Researcher: How does a nanobody grip a surface where greasy side chains sit among charged ones, and any polar group it buries must give up water? The target is RuvA, a Holliday junction branch migration subunit from Bacillota.

Target: MYAYIRGKVVSRQTDFIILDNQGIGYKIQAAPALLERFPGRGEEAVIHTHFYVREDTQALFGFPSAEELNMFELLLTVSGIGPKVASAIVGAMSPSHFALAVITGDIKTLTGIRGIGRKGAERMILELRDKLKGTDVPAASAGGSFADAIGTGSQSEAINALMVLGYSGSEAAKAVTAVYTPECGLEDLIRQALRHLSR

Starting nanobody: EVQLQESGGGLVQAGGSLRLSCAASGSIFRAIRLGWYRQAPGKQREVVAVILLFTLTLYVDSVKGRFTISRDNAKNTVYLQMNSLKPEDTAVYYCNVRLFSGGVTNEWGKGTLVTVSS

Modeller: All structures and rankings here come from computed predictions of the interface, with no affinity measured. Each mutant is built on and compared with the reference, the best design so far. Numbering is sequential along each chain, without an antibody scheme, and changes are always the binder's.

Researcher: What does I32Y/T55S do?

Modeller: It ranks far lower. In CDR1, I32 nestles against target L74, K131 and L132, while T55 in CDR2 touches target E67 and P95 and hydrogen-bonds to S96. The mutant cannot be placed reliably. Tyrosine may be too bulky, but the changes are not separated.

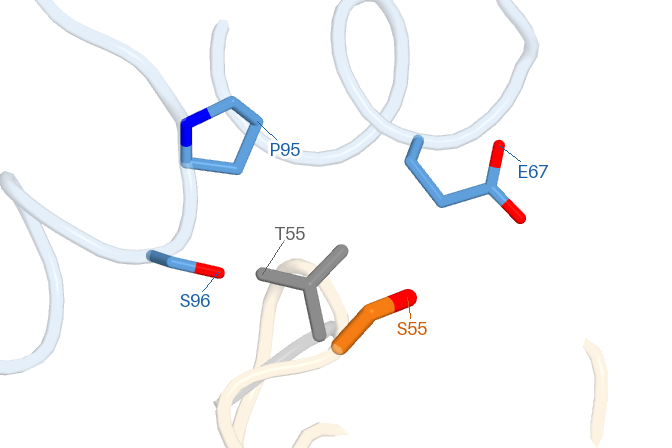
T55S overlaid on the earlier pose, with the old side chain gray, the new orange, and target E67, P95 and S96 blue. Dashes in these pictures mark polar contacts in a single prediction; the text follows the consensus of the predictions, so the two can differ.

Researcher: And R33Y/T57I/Y59F/S101G?

Modeller: This ranks higher and becomes the reference. R33 bonded to the backbone of target L132 and V164. In a shifted pose, Y33 lies against target L132, T135 and D136, bonding to the D136 backbone, and framework Y37 also bonds to D136. Positions 57, 59 and 101 make little or no contact, so Y33 is the likeliest contributor, though unproven.

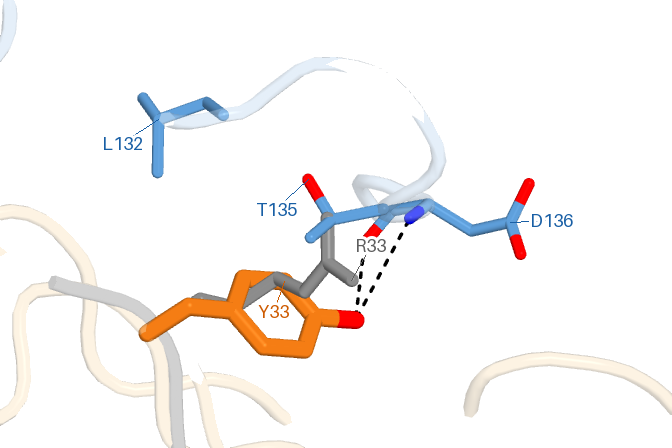
R33Y in the new pose, with target L132, T135 and D136.

Researcher: What about V50Y?

Modeller: It ranks lower. V50 in CDR2 rests on target P138, whereas tyrosine only grazes D136 through P138. The binder moves and its Y33 loses hold of D136, suggesting there is little room for a ring.

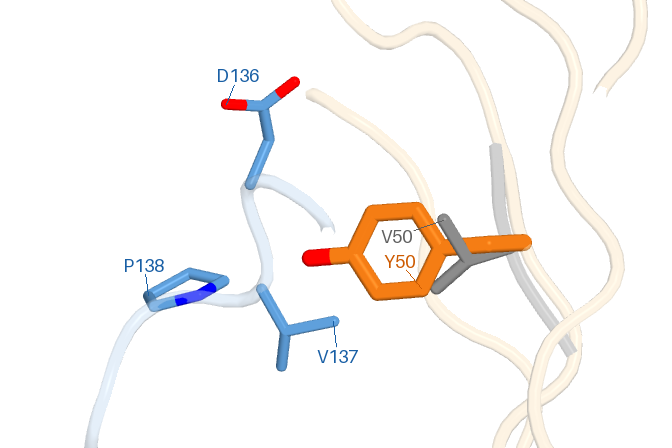
V50Y in the mutant's pose, beside target D136, V137 and P138.

Researcher: How does I32L/R98M fare?

Modeller: It ranks about level, so the reference stays. L32 keeps target L74 but loses K131 and L132. In CDR3, M98 trades arginine's bonds to the target K131 and K133 backbone for packing against L132, which may compensate.

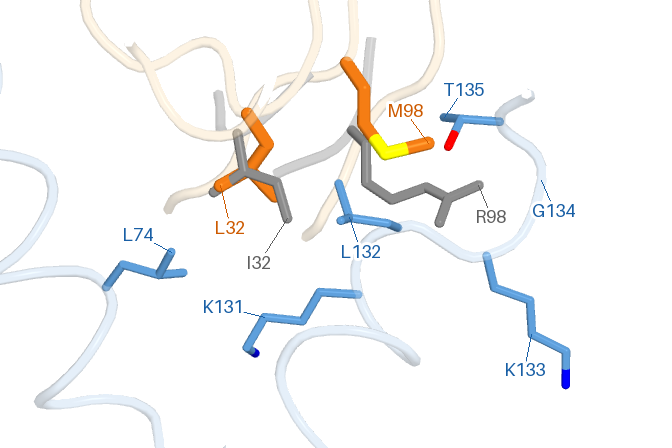
I32L/R98M with target L74 and K131 through T135.

Researcher: And F29R alone?

Modeller: That ranks higher and is carried forward. F29 in CDR1 leaned on target A66 and N70. Arginine keeps the backbone bond to N70, adds another hydrogen bond to it, and takes over the salt bridge to target E73 from binder R30. This polar, acidic patch seems to suit a positively charged donor.

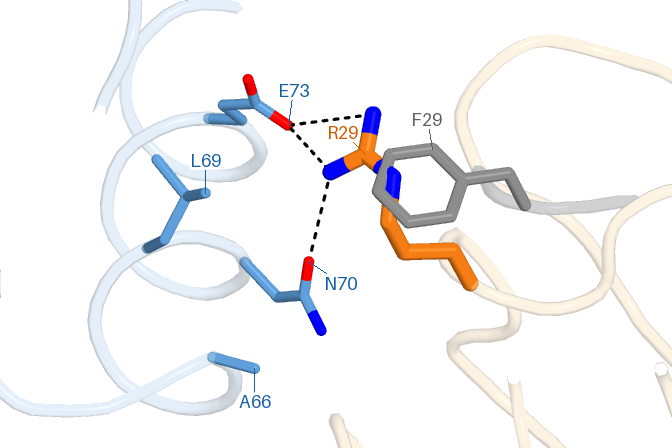
F29R with target A66, L69, N70 and E73.

Researcher: What comes of R29M/Y33F/L56R/I57F?

Modeller: A lower rank. M29 cannot form the salt bridge to target E73, and F33 lacks the hydroxyl for bonding to target D136. The pose shifts, with R56 pairing with target D148 and F57 reaching A149, but these gains apparently fall short of the losses.

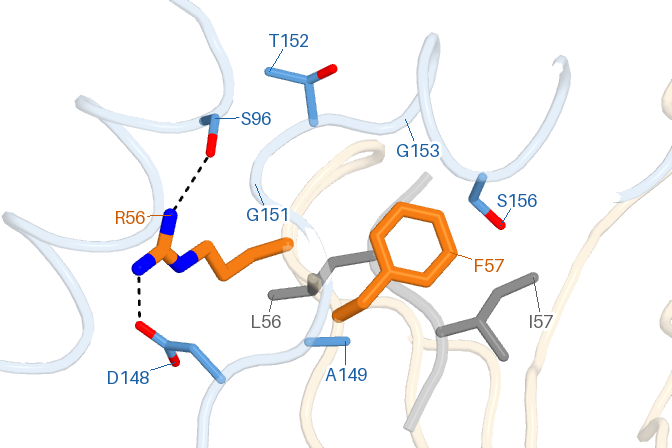
L56R/I57F with target S96, D148, A149, T152 and S156.

Researcher: What about Y33F/F54I/T55N/R98L?

Modeller: It ranks far lower. F33 and L98 give up bonds to the target backbone at D136, K131 and K133. In CDR2, I54 slides off target L74, and N55 swaps packing against E67 and P95 for bonds to S96. Losing the backbone anchors plausibly matters, though no change is isolated.

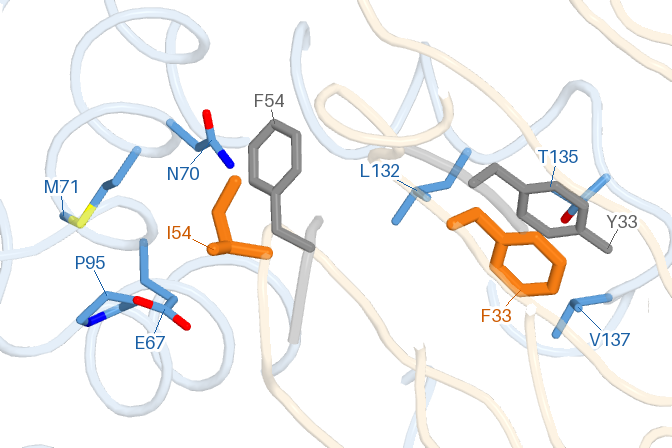
Y33F/F54I with target E67, N70, M71, P95, T135 and V137.

Researcher: And I57Y/L58F/R98N/F100I?

Modeller: This mutant ranks far below the reference. Y57 and F58 find new contacts along target G144 to A149 as the binder shifts. However, F100 in CDR3 covered target E73, L74 and T77, while I100 only brushes L74, and N98 loses the bond to target K133. The new loop contacts may come at the helix's expense.

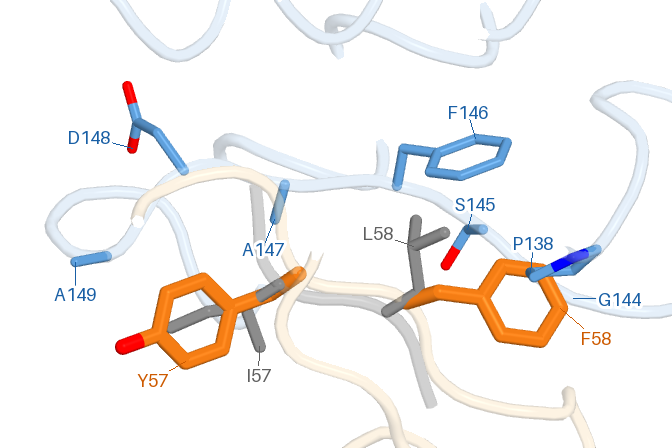
I57Y/L58F with target P138 and G144 through A149.

Researcher: Where does Y33N/V50I/L58I/F59Y rank?

Modeller: Lower. N33 loses tyrosine's hold on target T135 and D136. Binder positions 50, 58 and 59, which all reached target P138, are left without a lasting contact. Even conservative changes can accompany a shifted pose, though which change drives it is unclear.

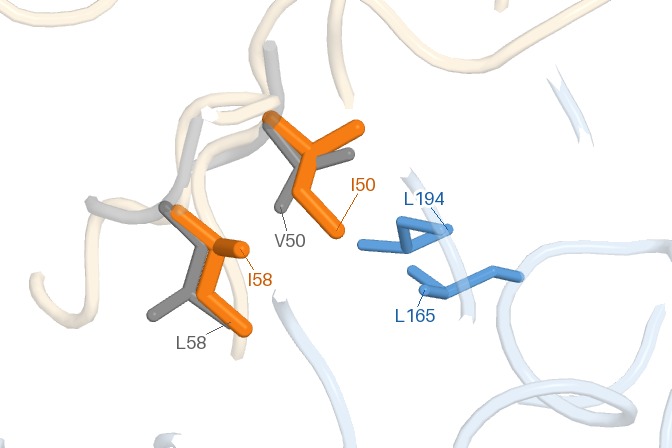
V50I/L58I in the mutant's pose, with target L165 and L194.

Researcher: What does L53R do?

Modeller: It ranks far lower. L53 in CDR2 sits among target A99, V102, I103 and L132, all nonpolar. With arginine no dependable pose emerges, probably because burying a charge there is costly.

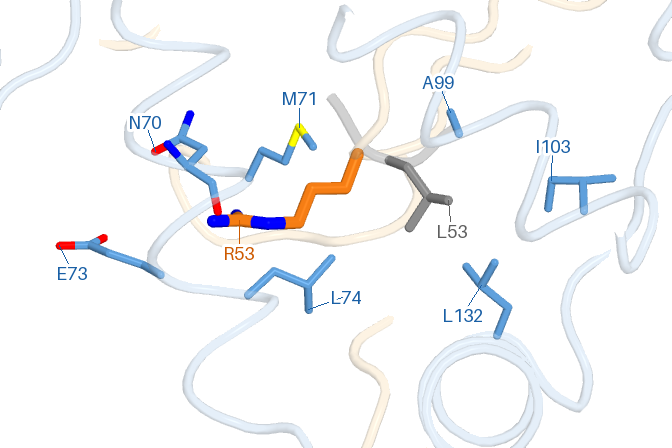
L53R overlaid on the earlier pose, near target L74, A99, I103 and L132.

Researcher: And F59Y/T105S?

Modeller: The rank is essentially unchanged, and neither change is kept. Either ring at 59 just skims target P138, and position 105 makes no stable contact before or after.

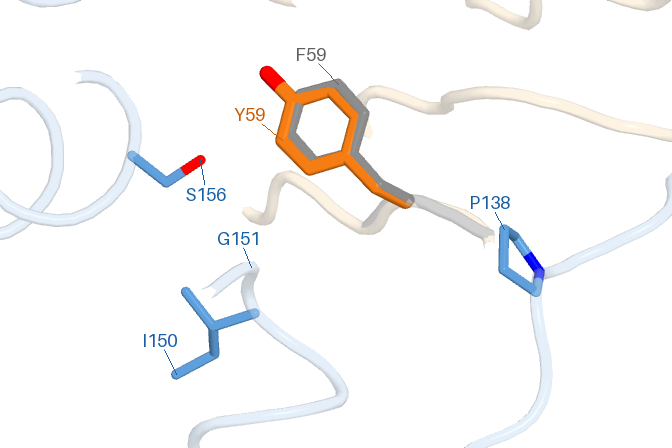
F59Y in the mutant's pose, with target P138, I150, G151 and S156.

Researcher: What about I57Y by itself?

Modeller: It roughly ties with the reference, which stays. A glancing contact with target T152 becomes one with N160, suggesting this side chain is peripheral.

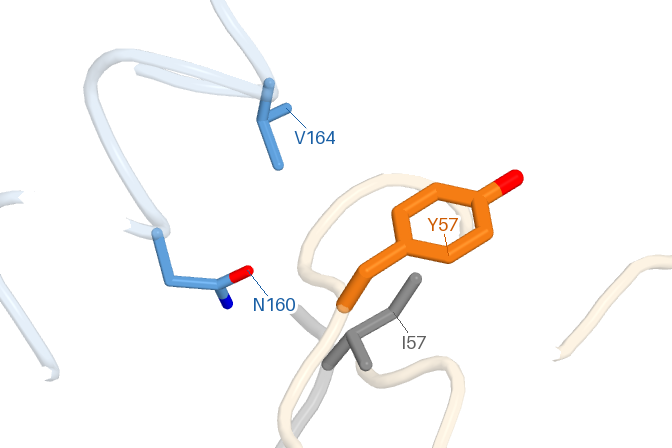
I57Y with target N160 and V164.

Researcher: How does Y33L/F100M compare?

Modeller: It ranks far lower. L33 leaves target T135 and D136, and M100 keeps target L74 but loses E73 and T77. Binder Y37 also abandons D136 as the pose moves. Hydrophobicity alone apparently cannot replace this pair of rings.

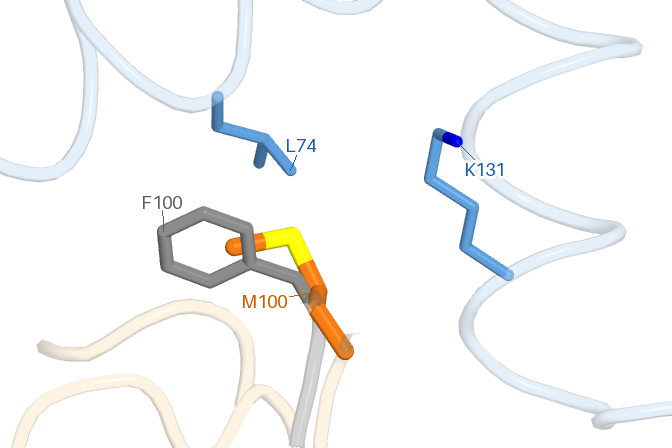
F100M in the mutant's pose, with target L74 and K131.

Researcher: And R29S/Y33G?

Modeller: The rank falls sharply. S29 loses the salt bridge to target E73, although binder R30 picks it up. Glycine has no side chain to lay against target T135 and D136, and neighbouring contacts with that loop disappear too. Both losses may contribute.

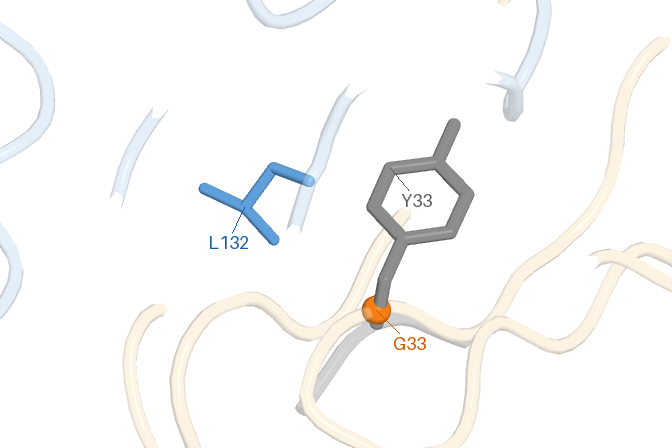
Y33G in the mutant's pose, with target L132.

Researcher: What happens with Y33E/L56R/L58M/R98Y?

Modeller: It ranks far lower. Y33 and R98 bonded to the target backbone, while L56 touched target A99 and L58 touched P138, A149 and I150. The mutant's placement is too uncertain to read contacts from, so repulsion between E33 and target D136 is only a guess.

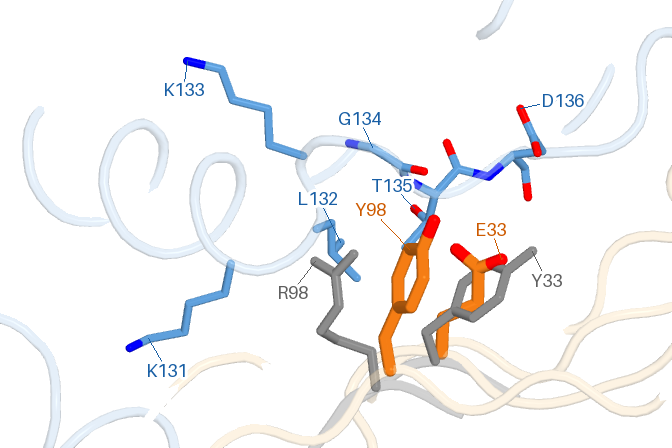
Y33E/R98Y overlaid on the earlier pose, with target K131 through D136.

Researcher: And L52Y/T55V?

Modeller: This ranks higher and becomes the reference. In CDR2, Y52 keeps leucine's contacts with target I103 and V137 and adds L132. V55, with a methyl in place of threonine's hydroxyl, keeps target E67 and P95 and adds S96. Binder R30 also regains target E73. Fuller packing is a plausible cause, from either change or both.

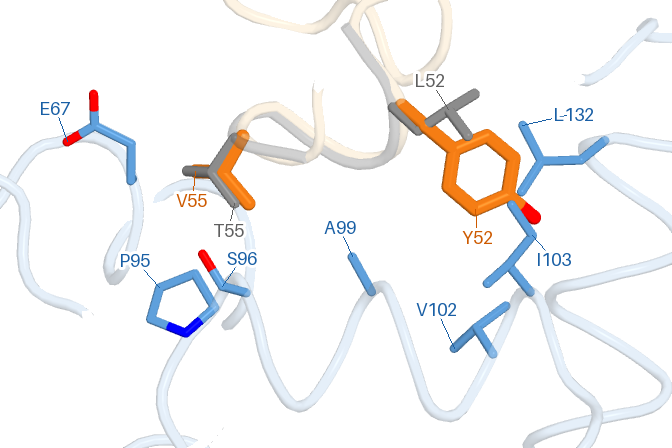
L52Y/T55V with target E67, P95, S96, I103, L132 and V137.

Researcher: What about Y52I/F54H?

Modeller: That pair ranks far lower. I52 no longer reaches target I103, and H54 keeps target N70 but loses L74, as does binder I32 when the pose shifts. A smaller side chain and a more polar ring probably cover this greasy surface poorly.

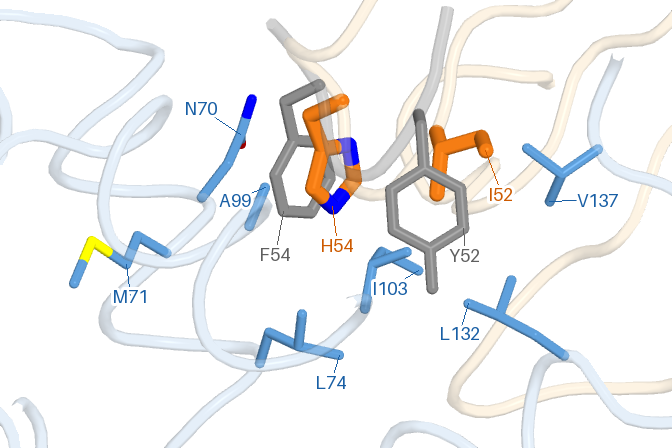
Y52I/F54H with target N70, L74, I103, L132 and V137.

Researcher: And F54I alone?

Modeller: It ranks lower. Isoleucine retains phenylalanine's contacts with target N70 and L74 and even adds M71, so these contacts do not explain the drop. A flat ring may simply fit better.

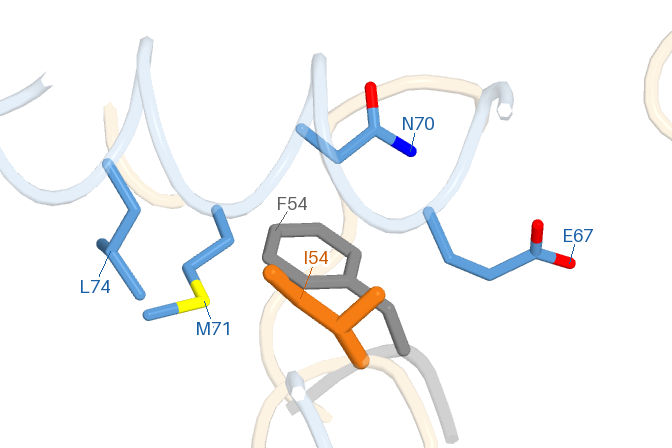
F54I with target E67, N70, M71 and L74.

Researcher: Which design is best overall?

Modeller: The one carrying F29R/R33Y/L52Y/T55V/T57I/Y59F/S101G. It ranks far higher than the start, and its interface is confidently predicted.

Final nanobody: EVQLQESGGGLVQAGGSLRLSCAASGSIRRAIYLGWYRQAPGKQREVVAVIYLFVLILFVDSVKGRFTISRDNAKNTVYLQMNSLKPEDTAVYYCNVRLFGGGVTNEWGKGTLVTVSS

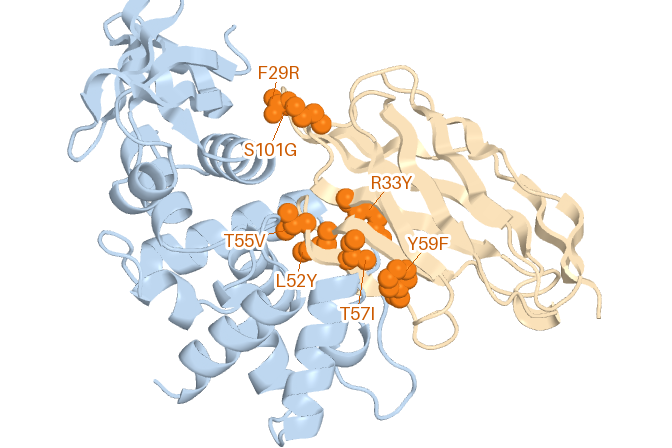
The final complex, with the target pale blue, the binder pale orange and side chains that differ from the start as orange spheres.

Researcher: So what does this target want from a binder?

Modeller: The predictions favor a hydrophobic centre with polar anchors around it. Binder Y52 and L53 cover the target patch around V102, I103 and L132, aliphatic I32 and aromatic F54 and F100 gather around target L74, and small V55 meets P95. On one side, arginine at 29 engages target N70 and E73. On the other, Y33 and Y37 hydrogen-bond to target D136, while V50 and L58 rest on P138. R98 bonds to the target backbone, though methionine is tolerated alongside I32L. Positions 57, 59 and 105 appear permissive.

The predictions disfavor arginine at 53, a bulky ring at 50 and replacing phenylalanine at 54. Every mutant that gives up Y33 or F100 also ranks lower, although always with other changes present.